Our target was a Candida protein containing the domain of eL14, a protein of the large ribosomal subunit. Here is its sequence: MSSTVKAANWRFVEVGRIVLVENKDLATIVEIIDQKRALIDGPKVPRQAISLAKVTLTPIVLPNLPRGARSATVQKKWAASEVDNKWSSSAWAKKLATKERRSQLSDFERFQVMVLKKQRRYATKKALAKA

The site combined loops near the target's N-terminus with a short strand and nearby helices, offering aromatic rings, backbone groups and positive charges. We began with this 94-residue minibinder: QSLEEMLEEFAEALEGVELGEDYQGFILRNARVNIIEMMYEVLDSDLSDAEKKANFKELLASFRQYFKEQGITGEAYDRYMPFVDAFEERLDAY

Structure prediction before any mutation:
């Protein structure tokens, strides 16, 4: 029984890479415009140029997607790769949902925890200084 | 301090780093999402704390190697590495 996580799997910008647009909907990179922008297209995302700063790379890649593929081709490859099923079952999607729920917790609650941690650290620091 | 609290501090530190809109900035933004996600997967696993610590250190080594392979150097690289170094030091003391 393996006790280790698989080696790191780093993600790249490439034609066919599935990306999460503004933490909401999935699309695929159809063409790289320049170092700041890509052309994306997906079932819920109209074909558009978008700043790479607004996307997050996923581990899913559509194989053999032609550069500049039309939306019909994207839909065909998307269905064949079962992107929606892979995404819904992924640990990353579950962690994003958890992170989103945690970010909805009030900043007040986070502040209270931080104040308690500082109080503990201060007490420990004073004890050590007396030693 | 728990491994979870240490990871949250690391993640917060990296997410706070302002990066450019150039290719190196994009690579750094997506790499931080990658490593943080991979580390949370380790944290949520059934591994022992010793094994989780070892996996975190291995992931940090891979993080450094990834940037070398991408040619990320200079100011952009230097924005992350103090936090990576600090986290590794905390892990060594854990």
């Amino acid at each position: 029984m393996s006790s280790t996580v698989k080696a790191a799997n780093w993600r790249f910008v490439e034609v066919g890479r599935i990306v999460l647009v503004e933490n909401k909907d999935l699309a695929t990179i159809v063409e790289i415009i320049d170092q700041k922008r890509a052309l994306i297209d997906g079932p819920k995302v109209p074909r558009q140029a978008i700043s790479l700063a607004k996307v997050t790379l996923t581990p899913i890649v559509l194989p053999n997607l032609p550069r500049g593929a039309r939306s019909a081709t994207v839909q065909k490859k998307w269905a064949a790769s079962e992107v929606d099923n892979k995404w819904s079952s992924s640990a990353w999607a579950k962690k994003l949902a958890t992170k989103e729920r945690r970010s909805q917790l009030s900043d007040f609650e986070r502040f209270q925890v931080m104040v308690l941690k500082k109080q503990r650290r201060y007490a420990t620091k004073k004890a050590l200084a007396k030693a | 301090q728990s491994l979870e609290e240490m990871l949250e501090e690391f993640a917060e530190a990296l997410e706070g780093v302002e990066l450019g809109e150039d290719y190196q900035g994009f690579i750094l933004r997506n790499a931080r999402v990658n490593i943080i996600e991979m580390m949370y997967e380790v944290l949520d696993s059934d591994l022992s704390d010793a094994e989780k610590k070892a996996n975190f250190k291995e992931l940090l080594a891979s993080f450094r190697q990834y940037f070398k392979e991408q040619g990320i150097t200079g100011e952009a690289y230097d924005r992350y590495m103090p936090f990576v170094d600090a986290f590794e030091e905390r892990l060594d003391a854990y």

Every structure here was generated by a model, and every effect on binding was predicted from those structures, not measured. Each design was made from, and compared with, the best so far, which I'll call the template.

The first design combined Phe26Ser and Ile35Val in the binder's second helix, where Phe26 had rested on target Val13, Leu52 and Leu57, and Ile35 on target Trp10. Judged against the template, its predicted hold was looser. No reliable pose emerged. Both edits removed nonpolar surface, but their effects could not be separated.

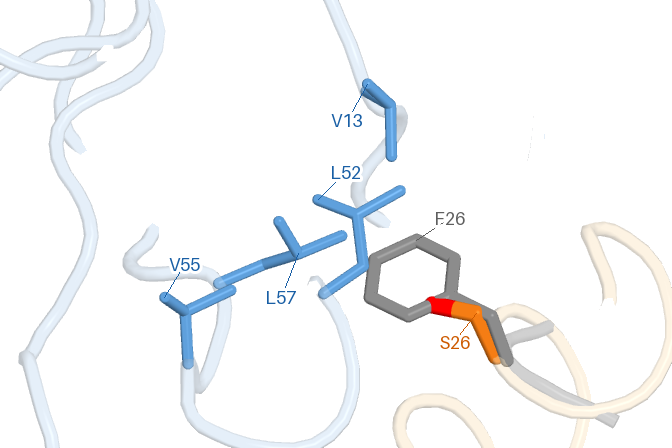
Phe26Ser on the template's pose near target Val13, Leu52 and Leu57, with the old side chain gray, the new orange and target residues blue. Dashes in these pictures mark polar contacts in a single prediction; the text goes by what most predictions agree on, which may be fewer bonds.

Arg29Lys changed a second-helix residue that lay against target Ala53. With this edit included, the binder was expected to track the template closely. The pose shifted, and lysine hydrogen-bonded to the backbone of target Ala53 and Val55, suggesting that either positive side chain could serve. Arginine stayed.

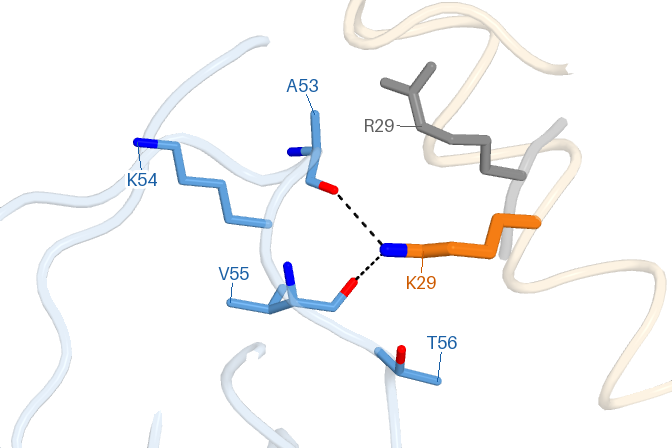
Arg29Lys beside target Ala53, Lys54, Val55 and Thr56.

Next came Ile35Met with Glu37Gly. Binder Ile35 had touched target Trp10, while binder Glu37 had formed a salt bridge with target Arg11 and leaned on target Trp92. Modelled affinity probably sank below the template's. The binder could not be placed confidently; glycine may have destabilized the helix, or methionine may have fitted poorly.

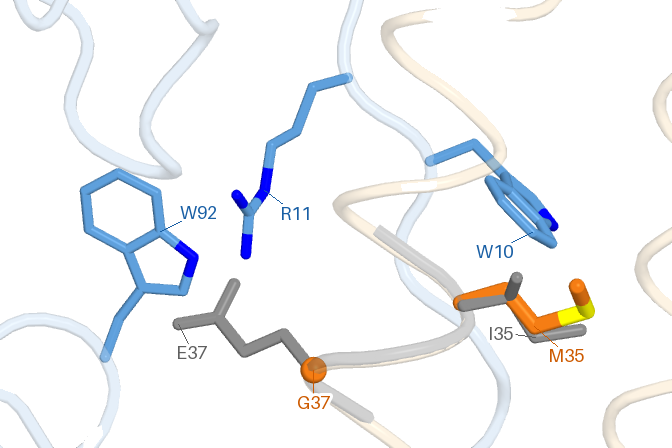
Ile35Met and Glu37Gly on the template's pose, with target Trp10, Arg11 and Trp92.

Ile35Lys then changed that neighbor of target Trp10 on its own. The predicted outcome was a binder likely looser than the template. There was no trustworthy pose to inspect, but a charged group plausibly suited this spot less than a branched hydrocarbon did.

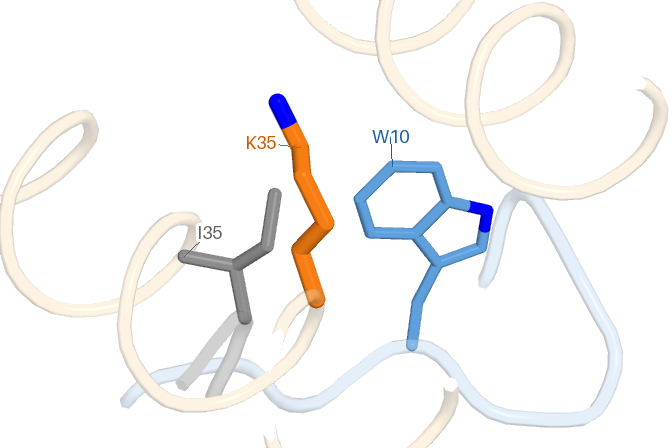
Ile35Lys next to target Trp10.

Another design paired Asn30Ile with Tyr66Phe. Binder Asn30 had hydrogen-bonded to the backbone of target Leu57, and Tyr66, in the binder's third helix, had met target Trp10 and Phe12. Against the template, the computed hold was far looser, with no dependable pose. An isoleucine side chain cannot hydrogen-bond, which offered one explanation, though the pair did not isolate it.

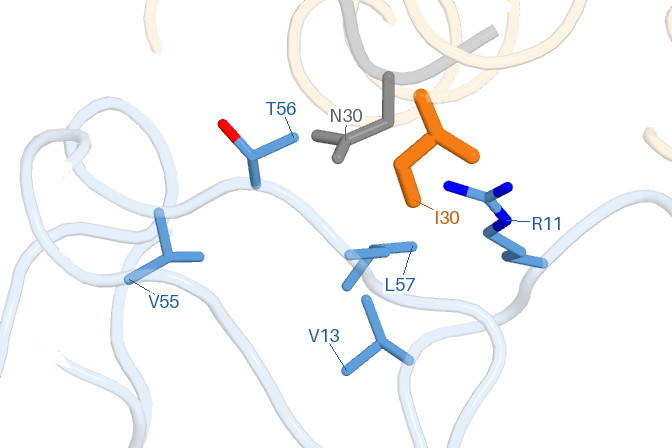
Asn30Ile on the template's pose, near target Val55, Thr56 and Leu57.

Glu9Gln altered a position in the binder's first helix with no consistent target contact. Carrying this edit, the binder was predicted to keep pace with the template. The pose moved, but glutamine found no lasting partner either, presumably why it mattered little.

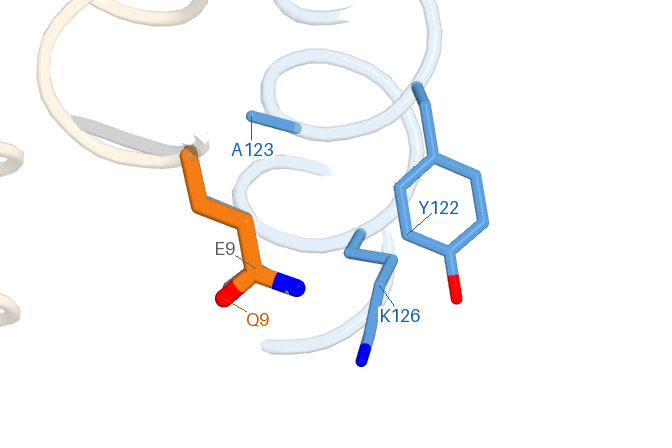
Glu9Gln with the template overlaid on the new pose, showing target Tyr122, Ala123 and Lys126.

Glu5Asp shortened another first-helix residue without a regular partner. Predicted affinity probably stayed level with the template's. Aspartate remained unengaged, but in a shifted pose binder Asn34 bonded to the backbone of target Arg11, and binder Glu37 paired with target Lys94. Packing against target Thr56 and Trp92 was lost, so the changes may have cancelled.

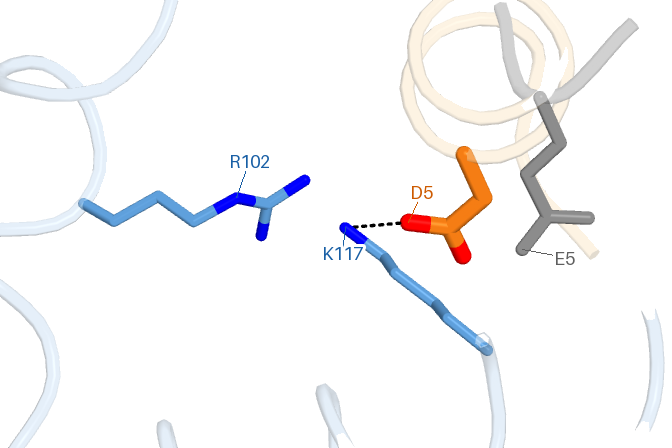
Glu5Asp, shown with target Arg102 and Lys117.

Glu21Trp replaced a binder loop residue that had only grazed target Lys36. The calculation pointed to a binder likely looser than the template. No convincing pose was found, and so faint an original contact did not explain the loss.

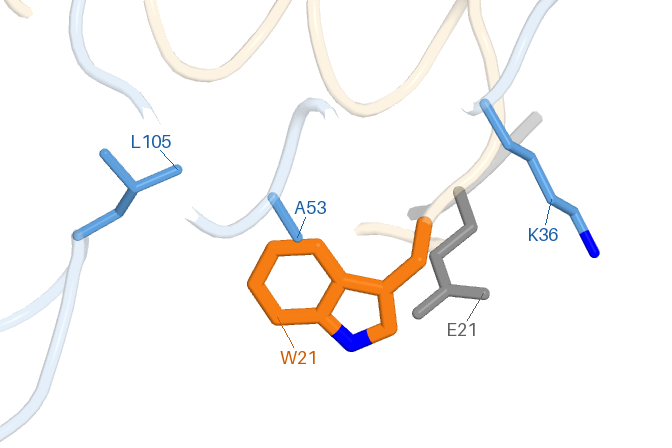
Glu21Trp with target Lys36, Ala53 and Leu105.

Phe26Ala removed the binder ring that had covered target Val13, Leu52 and Leu57. Compared with the template, the modelled hold was neither firmer nor looser. Alanine retained only target Leu52, and the binder shifted, gaining contacts such as a backbone hydrogen bond to target Thr4 while losing others. That rearrangement may have compensated for the ring.

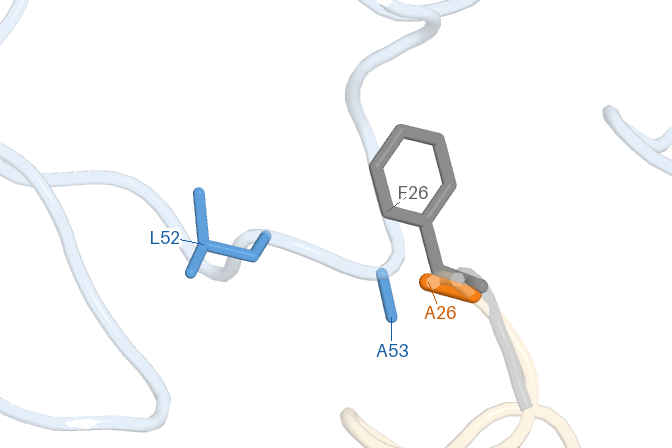
Phe26Ala with the template overlaid on the new pose, beside target Leu52 and Ala53.

Phe26Gly with Glu37Arg changed both that ring and the binder's partner for target Arg11 and Trp92. With both included, the binder was expected to underperform the template. Its placement was uncertain. Glycine's flexibility, or repulsion between the new arginine and target Arg11, could have been responsible.

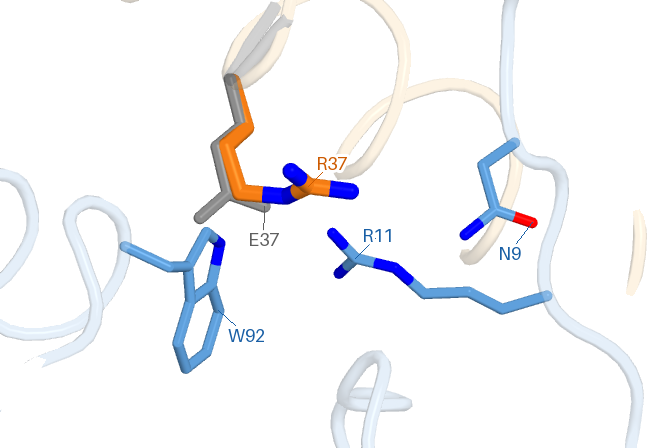
Glu37Arg on the template's pose, near target Asn9, Arg11 and Trp92.

Tyr40Glu exchanged a second-helix ring that had lain against target Lys95. Computed affinity probably remained level with the template's. Glutamate formed a salt bridge with that lysine, apparently an even trade for the packing. The template was still the starting sequence.

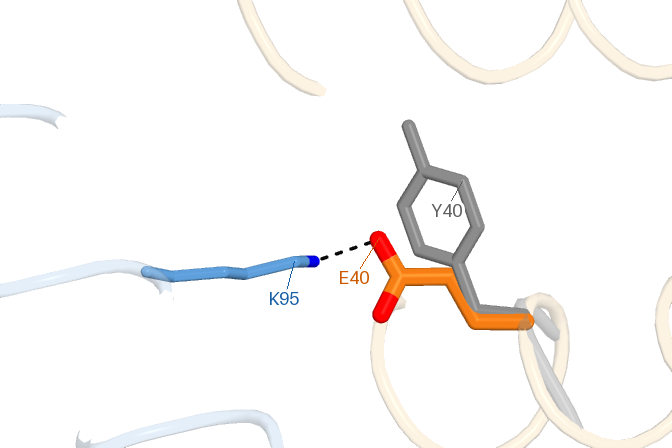
Tyr40Glu and target Lys95, with the template overlaid on the new pose.

Glu37Gln neutralized the binder residue that had bridged to target Arg11 and touched target Trp92. The prediction was a binder likely tighter than the template. Glutamine hydrogen-bonded to target Arg11, the pose shifted, and binder Asn34 gained a bond to that arginine's backbone. This network may have fitted better than the charge pair. The design became the template.

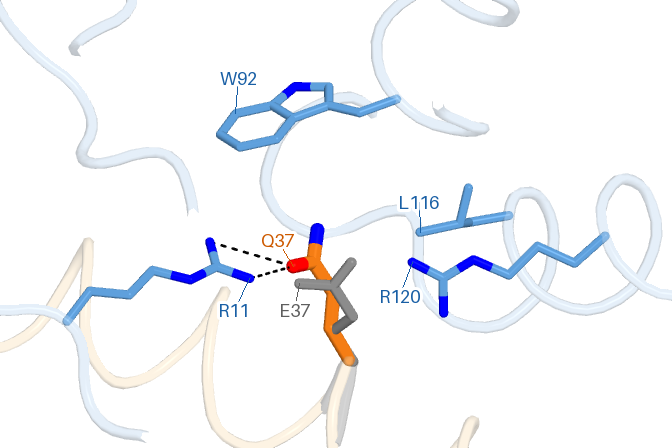
Glu37Gln with the template overlaid on the new pose, near target Arg11 and Trp92.

Glu51Arg reversed a charge in the binder's third helix, at a residue that now just brushed target Thr4. Judged against the new template, the predicted hold was far looser. No pose was credible. Added positive charge may have been unwelcome on this lysine-rich target, but the small contact alone could not account for the drop.

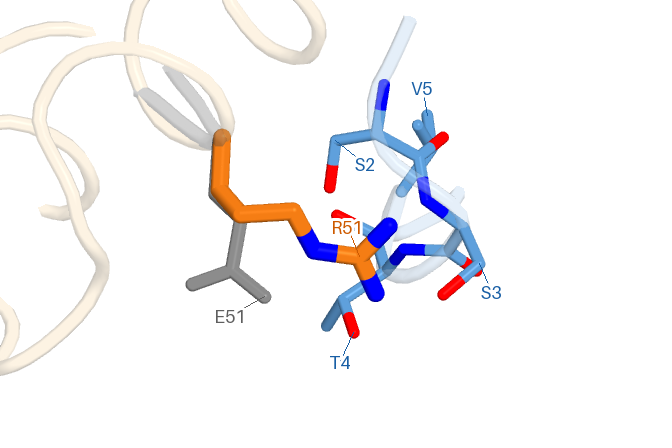
Glu51Arg on the template's pose, beside target Ser2, Ser3, Thr4 and Val5.

Then came Glu18Pro with Tyr66Phe. Glu18, in a binder loop, had no stable target contact; binder Tyr66 touched target Trp10 and Phe12 and by now also bonded to the backbone of target Arg11. With these edits included, the binder was predicted to outbind the template. Phenylalanine kept both aromatic contacts without the hydrogen bond, and proline found no partner. A stiffer loop or a more hydrophobic ring could have helped, and both edits were carried forward.

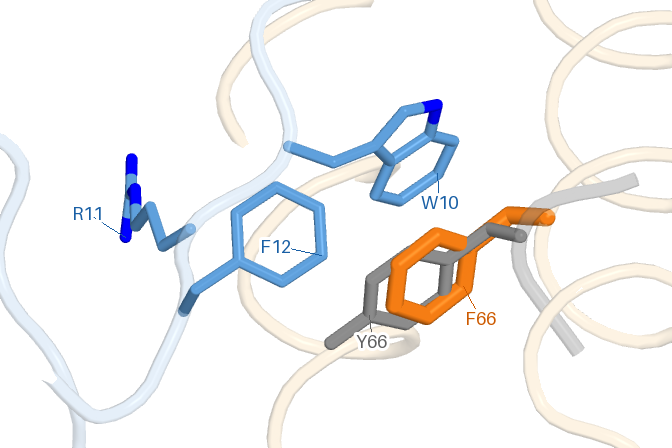
Tyr66Phe beside target Trp10, Arg11 and Phe12.

Val33Ile enlarged a second-helix residue nestled against target Thr56 and Trp92. Modelled affinity probably fell below the template's. Isoleucine kept only target Thr56, the pose shifted, and binder Asn55 lost its bond to the backbone of target Lys6. Perhaps there was no room for the extra carbon.

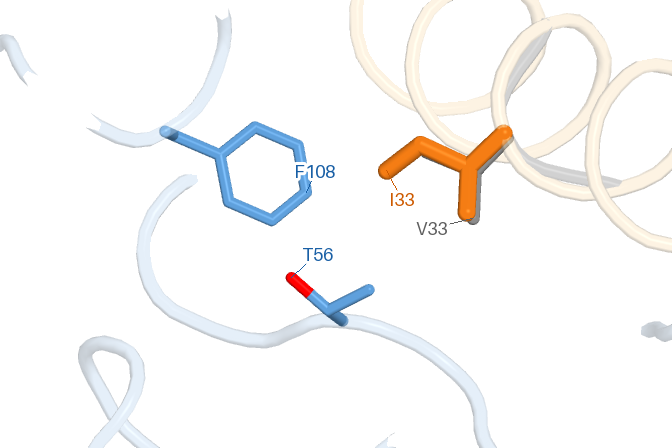
Val33Ile with the template overlaid on the new pose, showing target Thr56 and Phe108.

Tyr40Glu returned, on a template whose tyrosine scarcely reached target Lys95. The computed outcome was a binder likely tighter than the template. Glutamate again formed the salt bridge, this time with little packing to surrender, which may explain why the same edit fared differently. It joined the template.

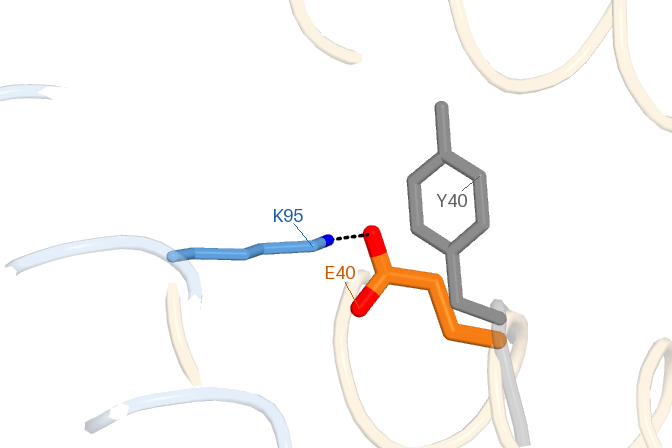
Tyr40Glu next to target Lys95.

Ala54Glu changed a third-helix residue in glancing contact with target Val5. Predicted affinity probably stayed level with the template's. Glutamate made no persistent contact, perhaps because it faced solvent, and the edit was not kept.

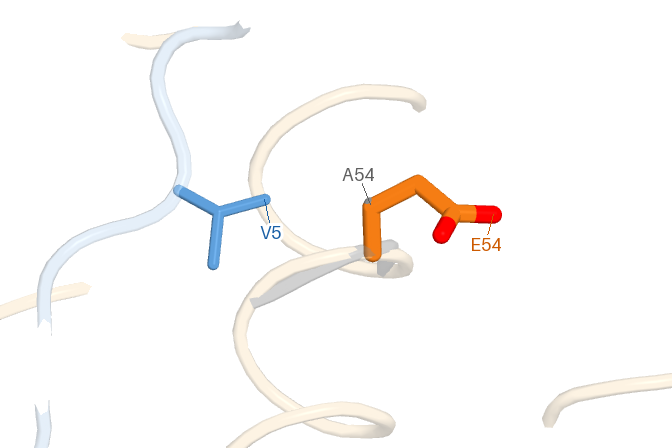
Ala54Glu and target Val5, with the template overlaid on the new pose.

Phe63Arg came with Phe66Tyr. Both binder rings had pressed against target Trp10, and the latter also against target Phe12. Beside the template, the modelled hold was far looser, with no reliable pose. Tyrosine had been accommodated earlier, so suspicion fell on putting a charge into the aromatic cluster, although Phe63Arg was never tested alone.

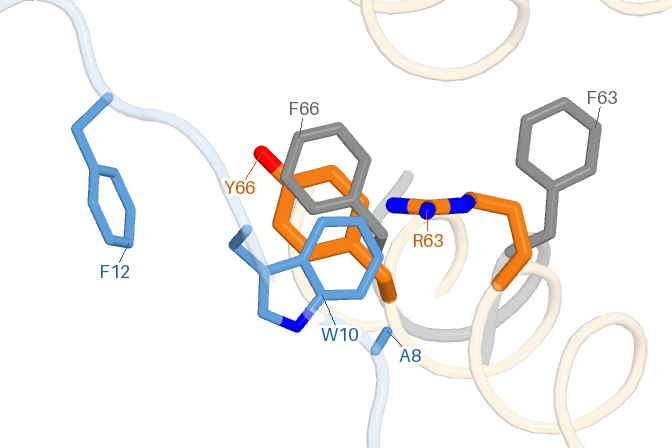
Phe63Arg and Phe66Tyr with target Ala8, Trp10 and Phe12.

Arg29Glu reversed the charge of the binder residue then hydrogen-bonded to the backbone of target Ala53. With this edit included, the binder was expected to fall far short of the template. The pose shifted, and glutamate held no steady contact. Unlike arginine or lysine, it could not donate a hydrogen bond to a backbone carbonyl, a likely reason for the loss.

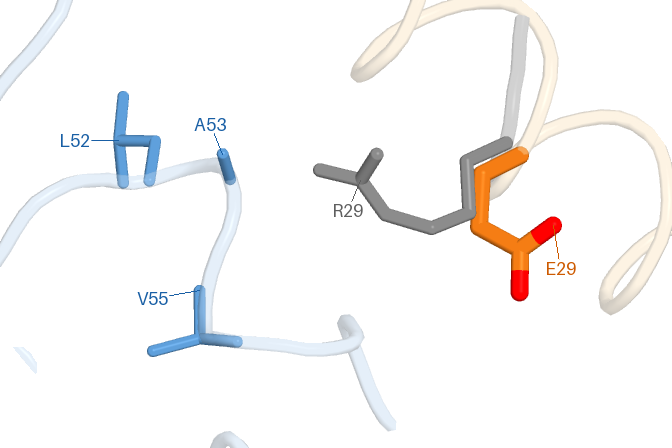
Arg29Glu near target Leu52, Ala53 and Val55.

The best design overall therefore carried Glu18Pro, Glu37Gln, Tyr40Glu and Tyr66Phe. It was predicted to bind far better than the start, through a confidently modelled interface. Here is its sequence: QSLEEMLEEFAEALEGVPLGEDYQGFILRNARVNIIQMMEEVLDSDLSDAEKKANFKELLASFRQFFKEQGITGEAYDRYMPFVDAFEERLDAY

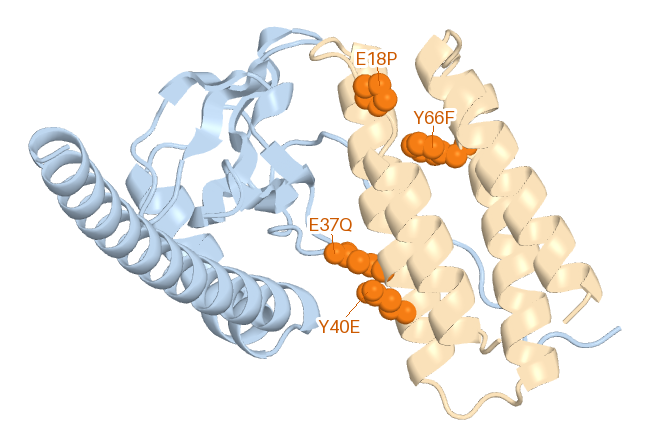
The whole final complex, with the target pale blue, the binder pale orange and side chains that differ from the start as orange spheres.

So what did this target want? The predictions favored a hydrophobic surround for target Trp10, built from binder Ile35, Met38, Phe63 and Phe66, with a hydrogen bond from binder Ser62. They favored side chains able to bond to the target's backbone: binder Asn30, Asn34 and Asn55, and arginine or lysine at position 29. They preferred neutral glutamine at binder position 37, facing target Arg11, and, once the other retained edits were present, glutamate at 40, facing target Lys95. Compact valine suited binder position 33, while binder Phe26 covered a nonpolar patch but could give way to alanine.

The predictions argued against a negative charge at binder position 29, lysine at 35, arginine at 51, isoleucine at 33 and tryptophan at 21. Less certainly, since those edits came in pairs, they also discouraged glycine in the second helix and replacing binder Asn30 or Phe63.